# Sequence edits in a nanobody directed at a helicase ATP-binding domain

The target is a helicase ATP-binding domain-containing protein from Eumetazoa.

Target sequence: MWPTVLSGFDVIGIAQTGTGKTLSFLLPIFVHLDNQPIPSSQRKGPGCLILSPTRELALQIHSEVKKYRYKKMKSVCLYGGGDRKMQVDSVLEGVDIIIATPGRLNDLVCDNVVKLKTITFVVLDEADRMLDMGFEPQIKIVLNSVRPDRQTVMTSATWPQGVRRMAESYTKDPFLIVIGSLDLTACSTVTQVVEVIRDEEKQTRVTI

Starting nanobody, numbered sequentially along its chain: EVQLVESGGGLVQAGGSLRLSCVASGIDFDSRFLAWYRQPPGNERDWVATIHRDQPFYADSVKGRFTVSRDNAKNTLYLQMNSLEPEDTATYYCWDSTEDIWGQGTLVTVSS

In silico complex, binder last:
Amino acid sequence: MWPTVLSGFDVIGIAQTGTGKTLSFLLPIFVHLDNQPIPSSQRKGPGCLILSPTRELALQIHSEVKKYRYKKMKSVCLYGGGDRKMQVDSVLEGVDIIIATPGRLNDLVCDNVVKLKTITFVVLDEADRMLDMGFEPQIKIVLNSVRPDRQTVMTSATWPQGVRRMAESYTKDPFLIVIGSLDLTACSTVTQVVEVIRDEEKQTRVTI
Amino acid sequence: EVQLVESGGGLVQAGGSLRLSCVASGIDFDSRFLAWYRQPPGNERDWVATIHRDQPFYADSVKGRFTVSRDNAKNTLYLQMNSLEPEDTATYYCWDSTEDIWGQGTLVTVSS
């Protein structure tokens, strides 16, 4: 996952729950933001958006982001059921990385608290779960506001037809990276399939 | 404080129709993503339908049979369920994705 994400390609990571998926995209985010032509101190808005299906997962991701304390990058977690005013105040102080559930994010975008024009890196975390929870309408509205030349990373535990359609809609020429044993017999439409086994690695590309 | 109250559940024969209501308080109703979910007996909650600014979205299992709608003046979300089947038997919940708030649910039983 790291070599392809660090190279700036869109990536779809298929990994079973509990395999450390959060760590697989955090370091690439920090490197990506470091490598942008406009330094983070001069960017007028956030650089990275991570969408997550639940407040609990969003808070876990935020906790992991905070552990790195990478180069004074600021992060915020935006979610329903939390203190909205504190979330608004945190965004207004300036942030580099937003971790959010889709509903609260759309709320704050509609109120012009969150501006997405500076986002260059998007993560769709647990895409199969977000699809099963009916979040695609919210995700579509958000991503229509993000620049189309962004880098997009999707993670999912499964690869059903709905997740494949999301990948086609929101990524460009993505690499499909599979960690562990998955049945790929129905995956004839992806741009590239890379199966990563801890003692053996392969990279191939299959058109979506 | 956001509060959601579902009503309109009951027993209906297969092929029948039922209309559910969800009355919302404490939200800016017009701009919200509001959704219906259902939990069949012994199963997890499944997404049914979402509405945002009168644009509906449906799970494949209910397309063509269910219609989600809302009345902003009454702060009420509706689910019109037609051509009901026994597998539609579930507790139906409304949900506000912005605050992550659920109603208490209304039971729908479809007899064969």
């Amino acid at each position: 996952m790291w070599p392809t994400v660090l190279s700036g390609f869109d990536v779809i990571g298929i990994a079973q729950t509990g395999t450390g998926k959060t760590l697989s995209f955090l370091l690439p985010i920090f490197v990506h933001l470091d490598n942008q032509p406009i330094p983070s101190s001069q960017r007028k808005g956030p650089g990275c958006l991570i969408l997550s299906p639940t407040r609990e997962l969003a808070l876990q991701i935020h906790s992991e982001v905070k552990k790195y304390r990478y180069k004074k990058m600021k992060s915020v977690c935006l979610y329903g059921g939390g203190d909205r005013k504190m979330q608004v105040d945190s965004v207004l102080e300036g942030v580099d990385i937003i971790i959010a559930t889709p509903g609260r994010l759309n709320d704050l975008v509609c109120d012009n608290v969150v501006k997405l024009k500076t986002i260059t890196f998007v993560v769709l975390d647990e895409a199969d779960r977000m699809l099963d929870m009916g979040f695609e309408p919210q995700i579509k509205i958000v991503l229509n506001s993000v620049r189309p030349d962004r880098q997009t990373v999707m993670t999912s535990a499964t690869w059903p037809q709905g997740v494949r359609r999301m990948a086609e809609s929101y990524t460009k020429d993505p690499f499909l990276i599979v960690i562990g044993s998955l049945d790929l017999t129905a995956c004839s439409t992806v741009t590239q399939v890379v199966e990563v086994i801890r003692d053996e690695e392969k990279q191939t590309r299959v058109t979506i | 404080e956001v509060q959601l109250v579902e009503s309109g559940g009951g027993l209906v024969q297969a092929g029948g129709s039922l209309r559910l209501s969800c009355v919302a308080s404490g939200i800016d109703f017009d701009s919200r993503f509001l959704a219906w979910y259902r939990q069949p007996p012994g199963n997890e909650r499944d997404w049914v339908a979402t509405i945002h600014r009168d644009q509906p979205f449906y799970a494949d299992s209910v397309k063509g049979r269910f219609t989600v709608s809302r009345d902003n003046a009454k702060n009420t979300l509706y689910l019109q369920m037609n051509s009901l089947e026994p597998e539609d038997t579930a507790t139906y919940y409304c949900w506000d994705s912005t605050e992550d708030i659920w109603g208490q649910g209304t039971l729908v039983t479809v007899s064969s």

All structures and outcomes below are computed predictions, and none has been checked by experiment.

## Round 1: F33I

The first edit places isoleucine at Phe33 in the binder's CDR1, whose ring lies against target Asn106, Pro137, Gln138 and Ile141. Predicted affinity falls sharply, and the starting sequence remains the working design. The variant cannot be placed reliably on the target. Isoleucine is also hydrophobic, so the loss suggests that spanning this helical surface takes a broad, flat ring.

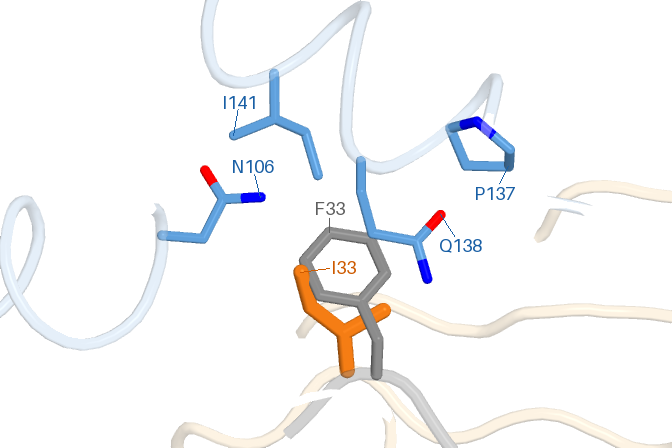
F33I beside target Asn106, Pro137, Gln138 and Ile141, with the old side chain in gray, the new one in orange and target residues in blue. Here and below, any dashes link polar atoms that lie close in one sampled model; the description keeps to bonds found in a majority of the models.

## Round 2: S97Q+E99N

Two CDR3 residues change together. Ser97 grazes target Gly103, Arg104, Phe135 and Gln138, while Glu99 forms a salt bridge with target Arg104 and a backbone-to-backbone hydrogen bond with Gly81. The pair is computed to be unfavorable and is dropped. No dependable binding geometry emerges. Glutamine may crowd position 97, and asparagine lacks the charge for the salt bridge, but the two effects cannot be separated here.

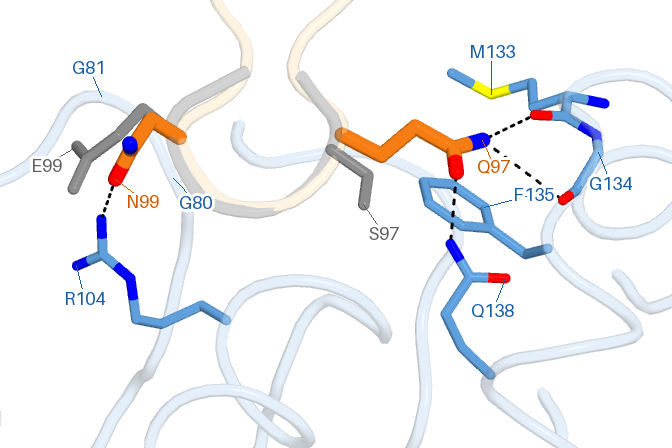
S97Q+E99N with nearby target residues, including Gly81, Arg104, Phe135 and Gln138.

## Round 3: T98F

Thr98 in CDR3, which rests against target Asp107, becomes phenylalanine. Computed binding goes up, and T98F enters the working design. Phe98 retains the Asp107 contact, reaches target Asn106 and hydrogen-bonds to Arg104 through its own backbone, although framework Trp47 loses contact with target Met133. The larger ring probably covers more of the target helix and may help seat the loop.

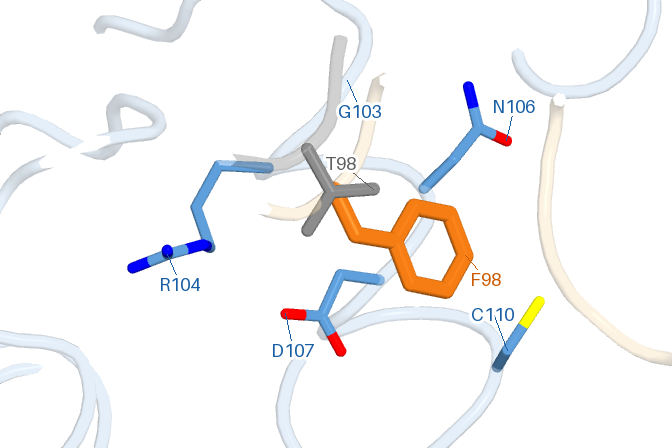
T98F alongside target Gly103, Arg104, Asn106, Asp107 and Cys110.

## Round 4: S97R

Arginine replaces CDR3 Ser97, which only brushes target Gly103, Arg104 and Gln138. The edit is predicted to be severely damaging, so serine stays. The bound arrangement is too uncertain to assign new contacts. A long side chain probably has little room here, and its positive charge may also be repelled by target Arg104.

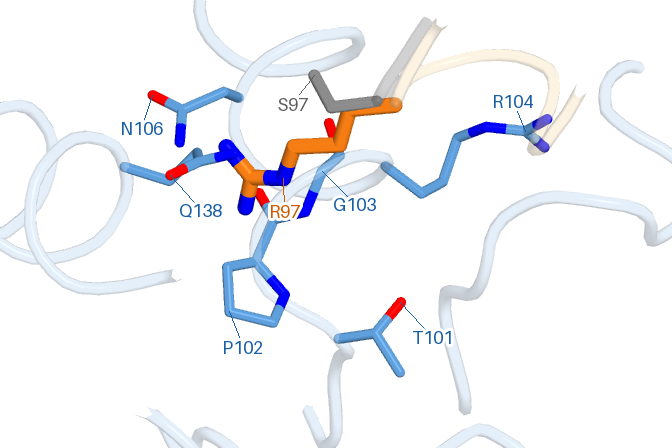
S97R, overlaid on the working design's pose, with target residues including Gly103, Arg104, Asn106 and Gln138.

## Round 5: S31T+F98Q

This round alters CDR1 Ser31, which touches target Cys110, and CDR3 Phe98, which contacts target Asn106 and Asp107 and bonds through its backbone to Arg104. The variant underperforms the working design in silico, and neither edit is kept.

Thr31 makes no persistent target contact. Gln98 touches and hydrogen-bonds to Asp107 but gives up Asn106 and Arg104, while binder Trp47 regains target Met133. The new polar bond may be a poor exchange for the ring, though either edit could account for the decline.

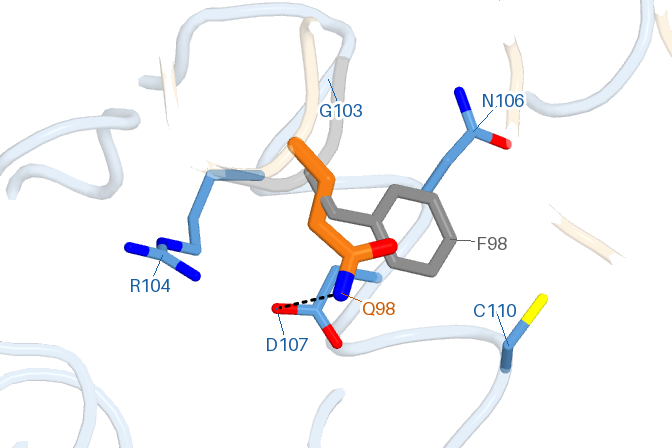
F98Q near target Gly103, Arg104, Asn106, Asp107 and Cys110.

## Round 6: F57W

Phe57 in CDR2 sits against target Pro137 and is enlarged to tryptophan. Predicted affinity is essentially unchanged, and the working design keeps phenylalanine. Trp57 meets the same proline, while binder Ser31 loses its contact with target Cys110. Aromatic faces pair well with proline rings, and either side chain appears sufficient for that role.

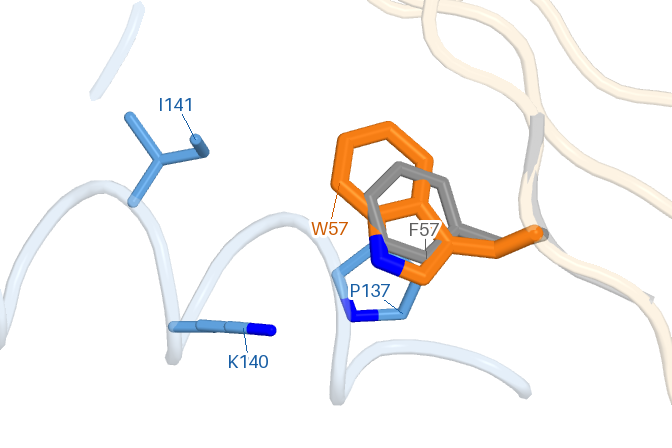
F57W next to target Pro137, Lys140 and Ile141.

## Round 7: E99D

This edit shortens CDR3 Glu99, which pairs with target Arg104, bonds to the Gly81 backbone and lies near the like-charged Asp107. Aspartate is predicted to be tolerated, with no clear gain, and is not adopted. Asp99 reproduces both the salt bridge and the backbone bond and remains close to Asp107. The exact reach of the side chain seems to matter little when the carboxylate is preserved.

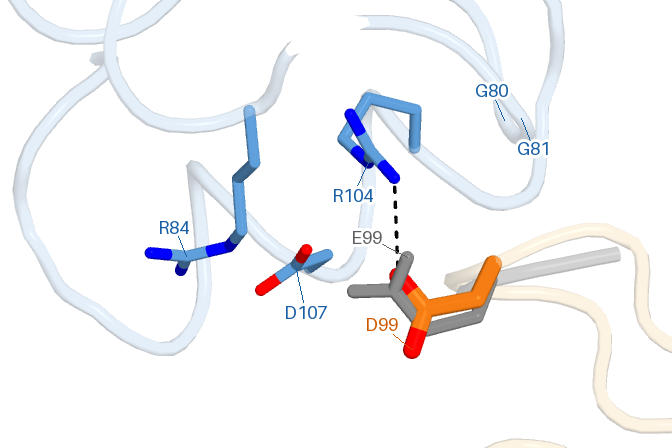
E99D among target Gly80, Gly81, Arg84, Arg104 and Asp107.

## Round 8: H52F+F57W

Both edits fall in CDR2, where His52 contacts target Ile141 and Phe57 contacts target Pro137. The combination outperforms the working design in silico, and both are carried forward with T98F.

Phe52 touches target Cys110 as well as Ile141, Trp57 stays on Pro137, and binder Ser31 again leaves Cys110. Because F57W alone makes little difference, the gain probably comes from H52F, although cooperation between the two is possible. A nonpolar ring plausibly suits the cysteine and isoleucine surface better than the more polar histidine.

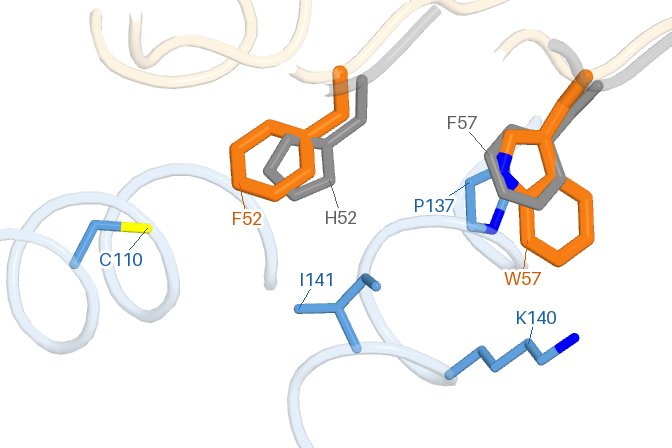
H52F+F57W with target Cys110, Pro137, Lys140 and Ile141.

## Round 9: F98L

Leucine takes the place of CDR3 Phe98, which now lies across target Gly103, Asn106 and Asp107 and keeps its backbone bond to Arg104. Computed binding goes down steeply, and Phe98 is retained. The variant has no well-defined position on the target. Hydrophobicity alone seems inadequate, perhaps because a branched side chain cannot lie along the helix as a flat ring does.

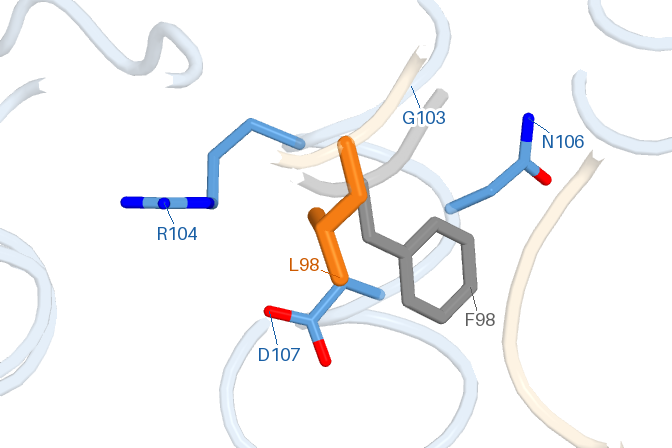
F98L beside target Gly103, Arg104, Asn106 and Asp107.

## Round 10: E99W

CDR3 Glu99, the partner of target Arg104 and Gly81 and a neighbor of Asp107, becomes tryptophan. This is computed to be highly unfavorable, leaving the working design as it is. The modelled complex is too doubtful to show what Trp99 touches. Losing the salt bridge while adding bulk probably outweighs any relief of repulsion from Asp107.

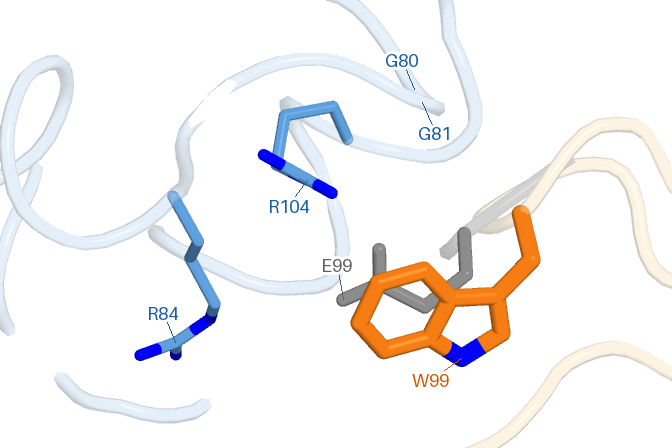
E99W in the vicinity of target Gly80, Gly81, Arg84 and Arg104.

## Round 11: F98I

Isoleucine is substituted for binder Phe98, whose target partners are Gly103, Arg104, Asn106 and Asp107. Predicted affinity falls by a wide margin, and the edit is discarded. As with leucine, no trustworthy bound structure results. The original threonine does support a defined interface, so a ring is not strictly required; bulky aliphatic groups may be a particularly poor match for this partly polar surface.

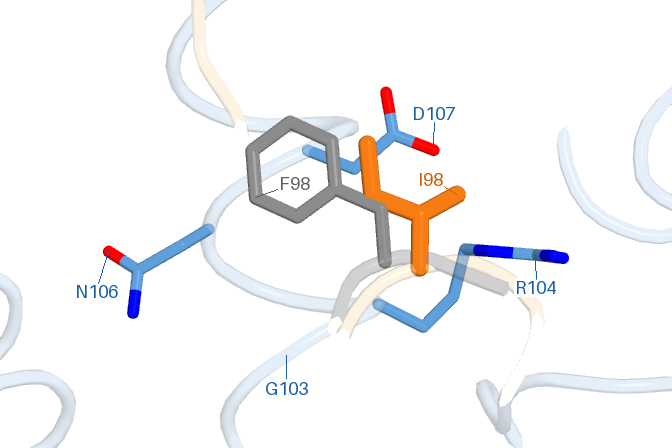
F98I with target Gly103, Arg104, Asn106 and Asp107.

## Round 12: D100W

Asp100 in CDR3 touches Gly80 in a target loop and is changed to tryptophan. The edit is predicted to be damaging and is not kept. Trp100 maintains the Gly80 contact and extends to target Thr101, Met133 and Phe135, while binder Phe52 loses target Cys110. The added contacts do not explain the decline. The large ring may shift the binder, or the lost negative charge may matter near target Arg55, which forms a salt bridge with Asp100 in the starting design.

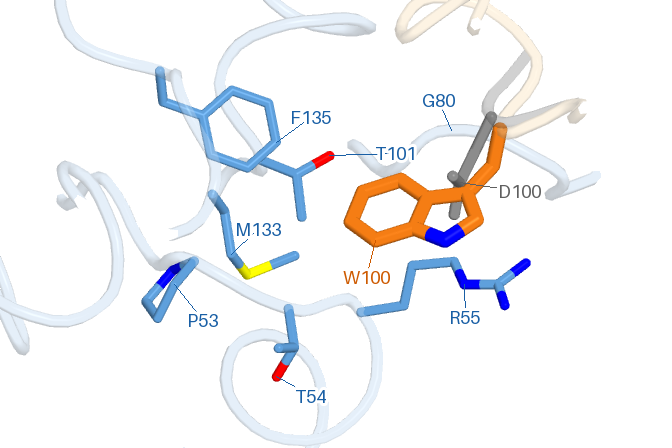
D100W with surrounding target residues, including Arg55, Gly80, Thr101, Met133 and Phe135.

## Round 13: T50I

Thr50 in CDR2, another neighbor of target Pro137, becomes isoleucine. Computed binding goes down, so threonine remains. Ile50 still meets Pro137, and binder Ser97 gains a hydrogen bond to target Gln138, but binder Phe52 separates from target Ile141. The extra bulk may disturb the fit of the nearby CDR2 ring.

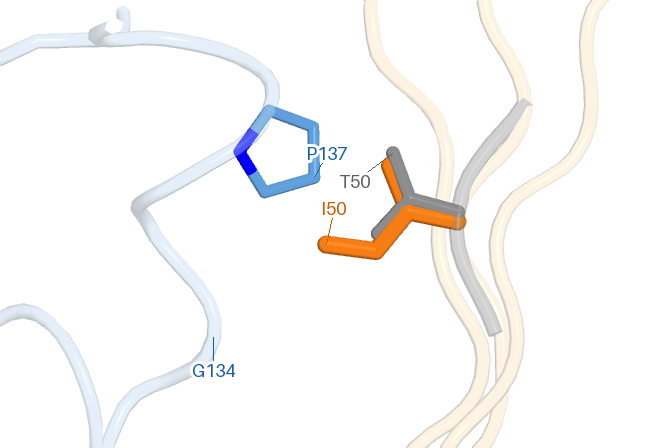
T50I next to target Gly134 and Pro137.

## Round 14: E99V

Valine replaces binder Glu99, the source of the salt bridge to target Arg104 and the backbone bond to Gly81. In silico, the variant underperforms heavily and is set aside. Val99 makes only glancing contact with those residues, and binder Phe52 loses target Cys110. Of the replacements tried here, only aspartate preserves predicted affinity, which points to negative charge as the important property.

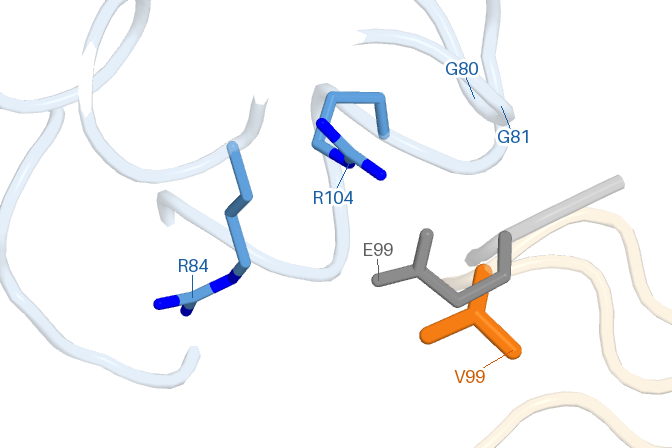
E99V near target Gly80, Gly81, Arg84 and Arg104.

## Round 15: F29I

Phe29 in CDR1, which has no sustained contact with the target, is changed to isoleucine. The edit is predicted to be advantageous and joins the working design. Ile29 likewise stays off the target, while binder Ser97 gains a hydrogen bond to target Gln138. Direct contacts do not explain the gain, and the same bond appears with the unfavorable T50I. An indirect effect on the shape of CDR1 is possible.

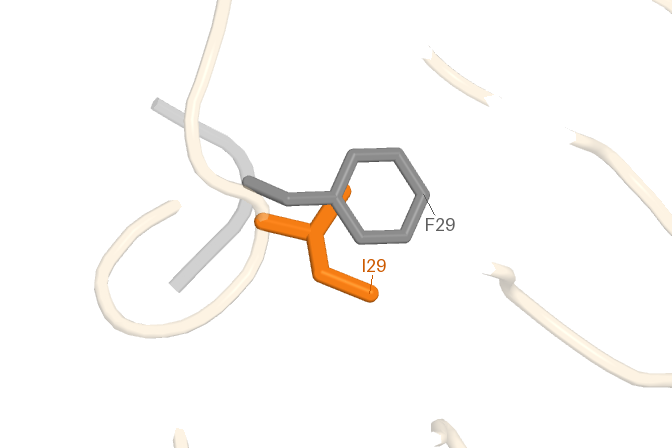
F29I, with no target residue near enough to be shown.

## Round 16: S97G

This edit removes the side chain of CDR3 Ser97, which now hydrogen-bonds to target Gln138. Predicted affinity rises, and S97G is adopted. Gly97 gives up that bond and only skims target Gly103 and Arg104. Glycine may relieve crowding or permit a backbone shape that better places Phe98 and Glu99. A preference for small size also fits the losses in the arginine and glutamine variants.

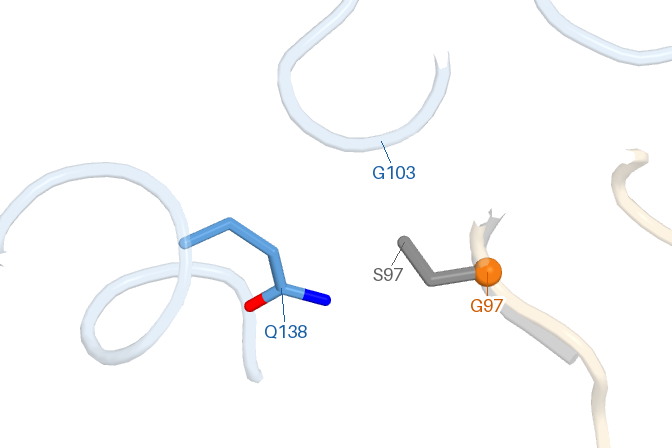
S97G beside target Gly103 and Gln138.

## F29I+H52F+F57W+S97G+T98F

The best design overall combines these five edits. Its computed binding is far above that of the starting nanobody, and its interface is modelled with confidence.

Final sequence: EVQLVESGGGLVQAGGSLRLSCVASGIDIDSRFLAWYRQPPGNERDWVATIFRDQPWYADSVKGRFTVSRDNAKNTLYLQMNSLEPEDTATYYCWDGFEDIWGQGTLVTVSS

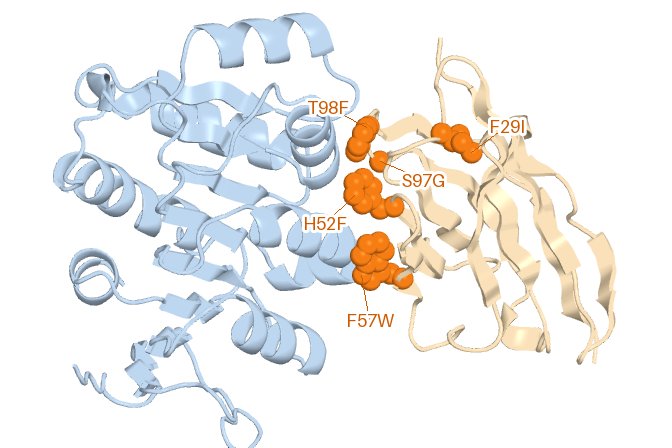
The whole final complex, with the target in pale blue, the binder in pale orange and the side chains that differ from the start as orange spheres.

The predictions favor aromatic binder residues laid over the target's helices. Phe33 spans target Asn106, Pro137, Gln138 and Ile141, Phe52 covers target Cys110 and Ile141, and Phe98 lies along target Asn106 and Asp107. Position 57 accepts phenylalanine or tryptophan against target Pro137, with Trp57 also reaching Ile141 in the final model. Binder Tyr37, Trp47 and Trp95 engage target Met133, Gly134 and Phe135, respectively, but their preferences are untested.

Around these rings, the models favor an acidic residue at binder position 99 to pair with target Arg104, glycine at 97, threonine over isoleucine at 50 and aspartate over tryptophan at 100. Isoleucine at 29 appears to help indirectly. The changes to avoid are branched aliphatic replacements for the rings at 33 and 98, long side chains at 97 and loss of the charge at 99. Extra contacts or hydrogen bonds do not by themselves ensure higher predicted affinity.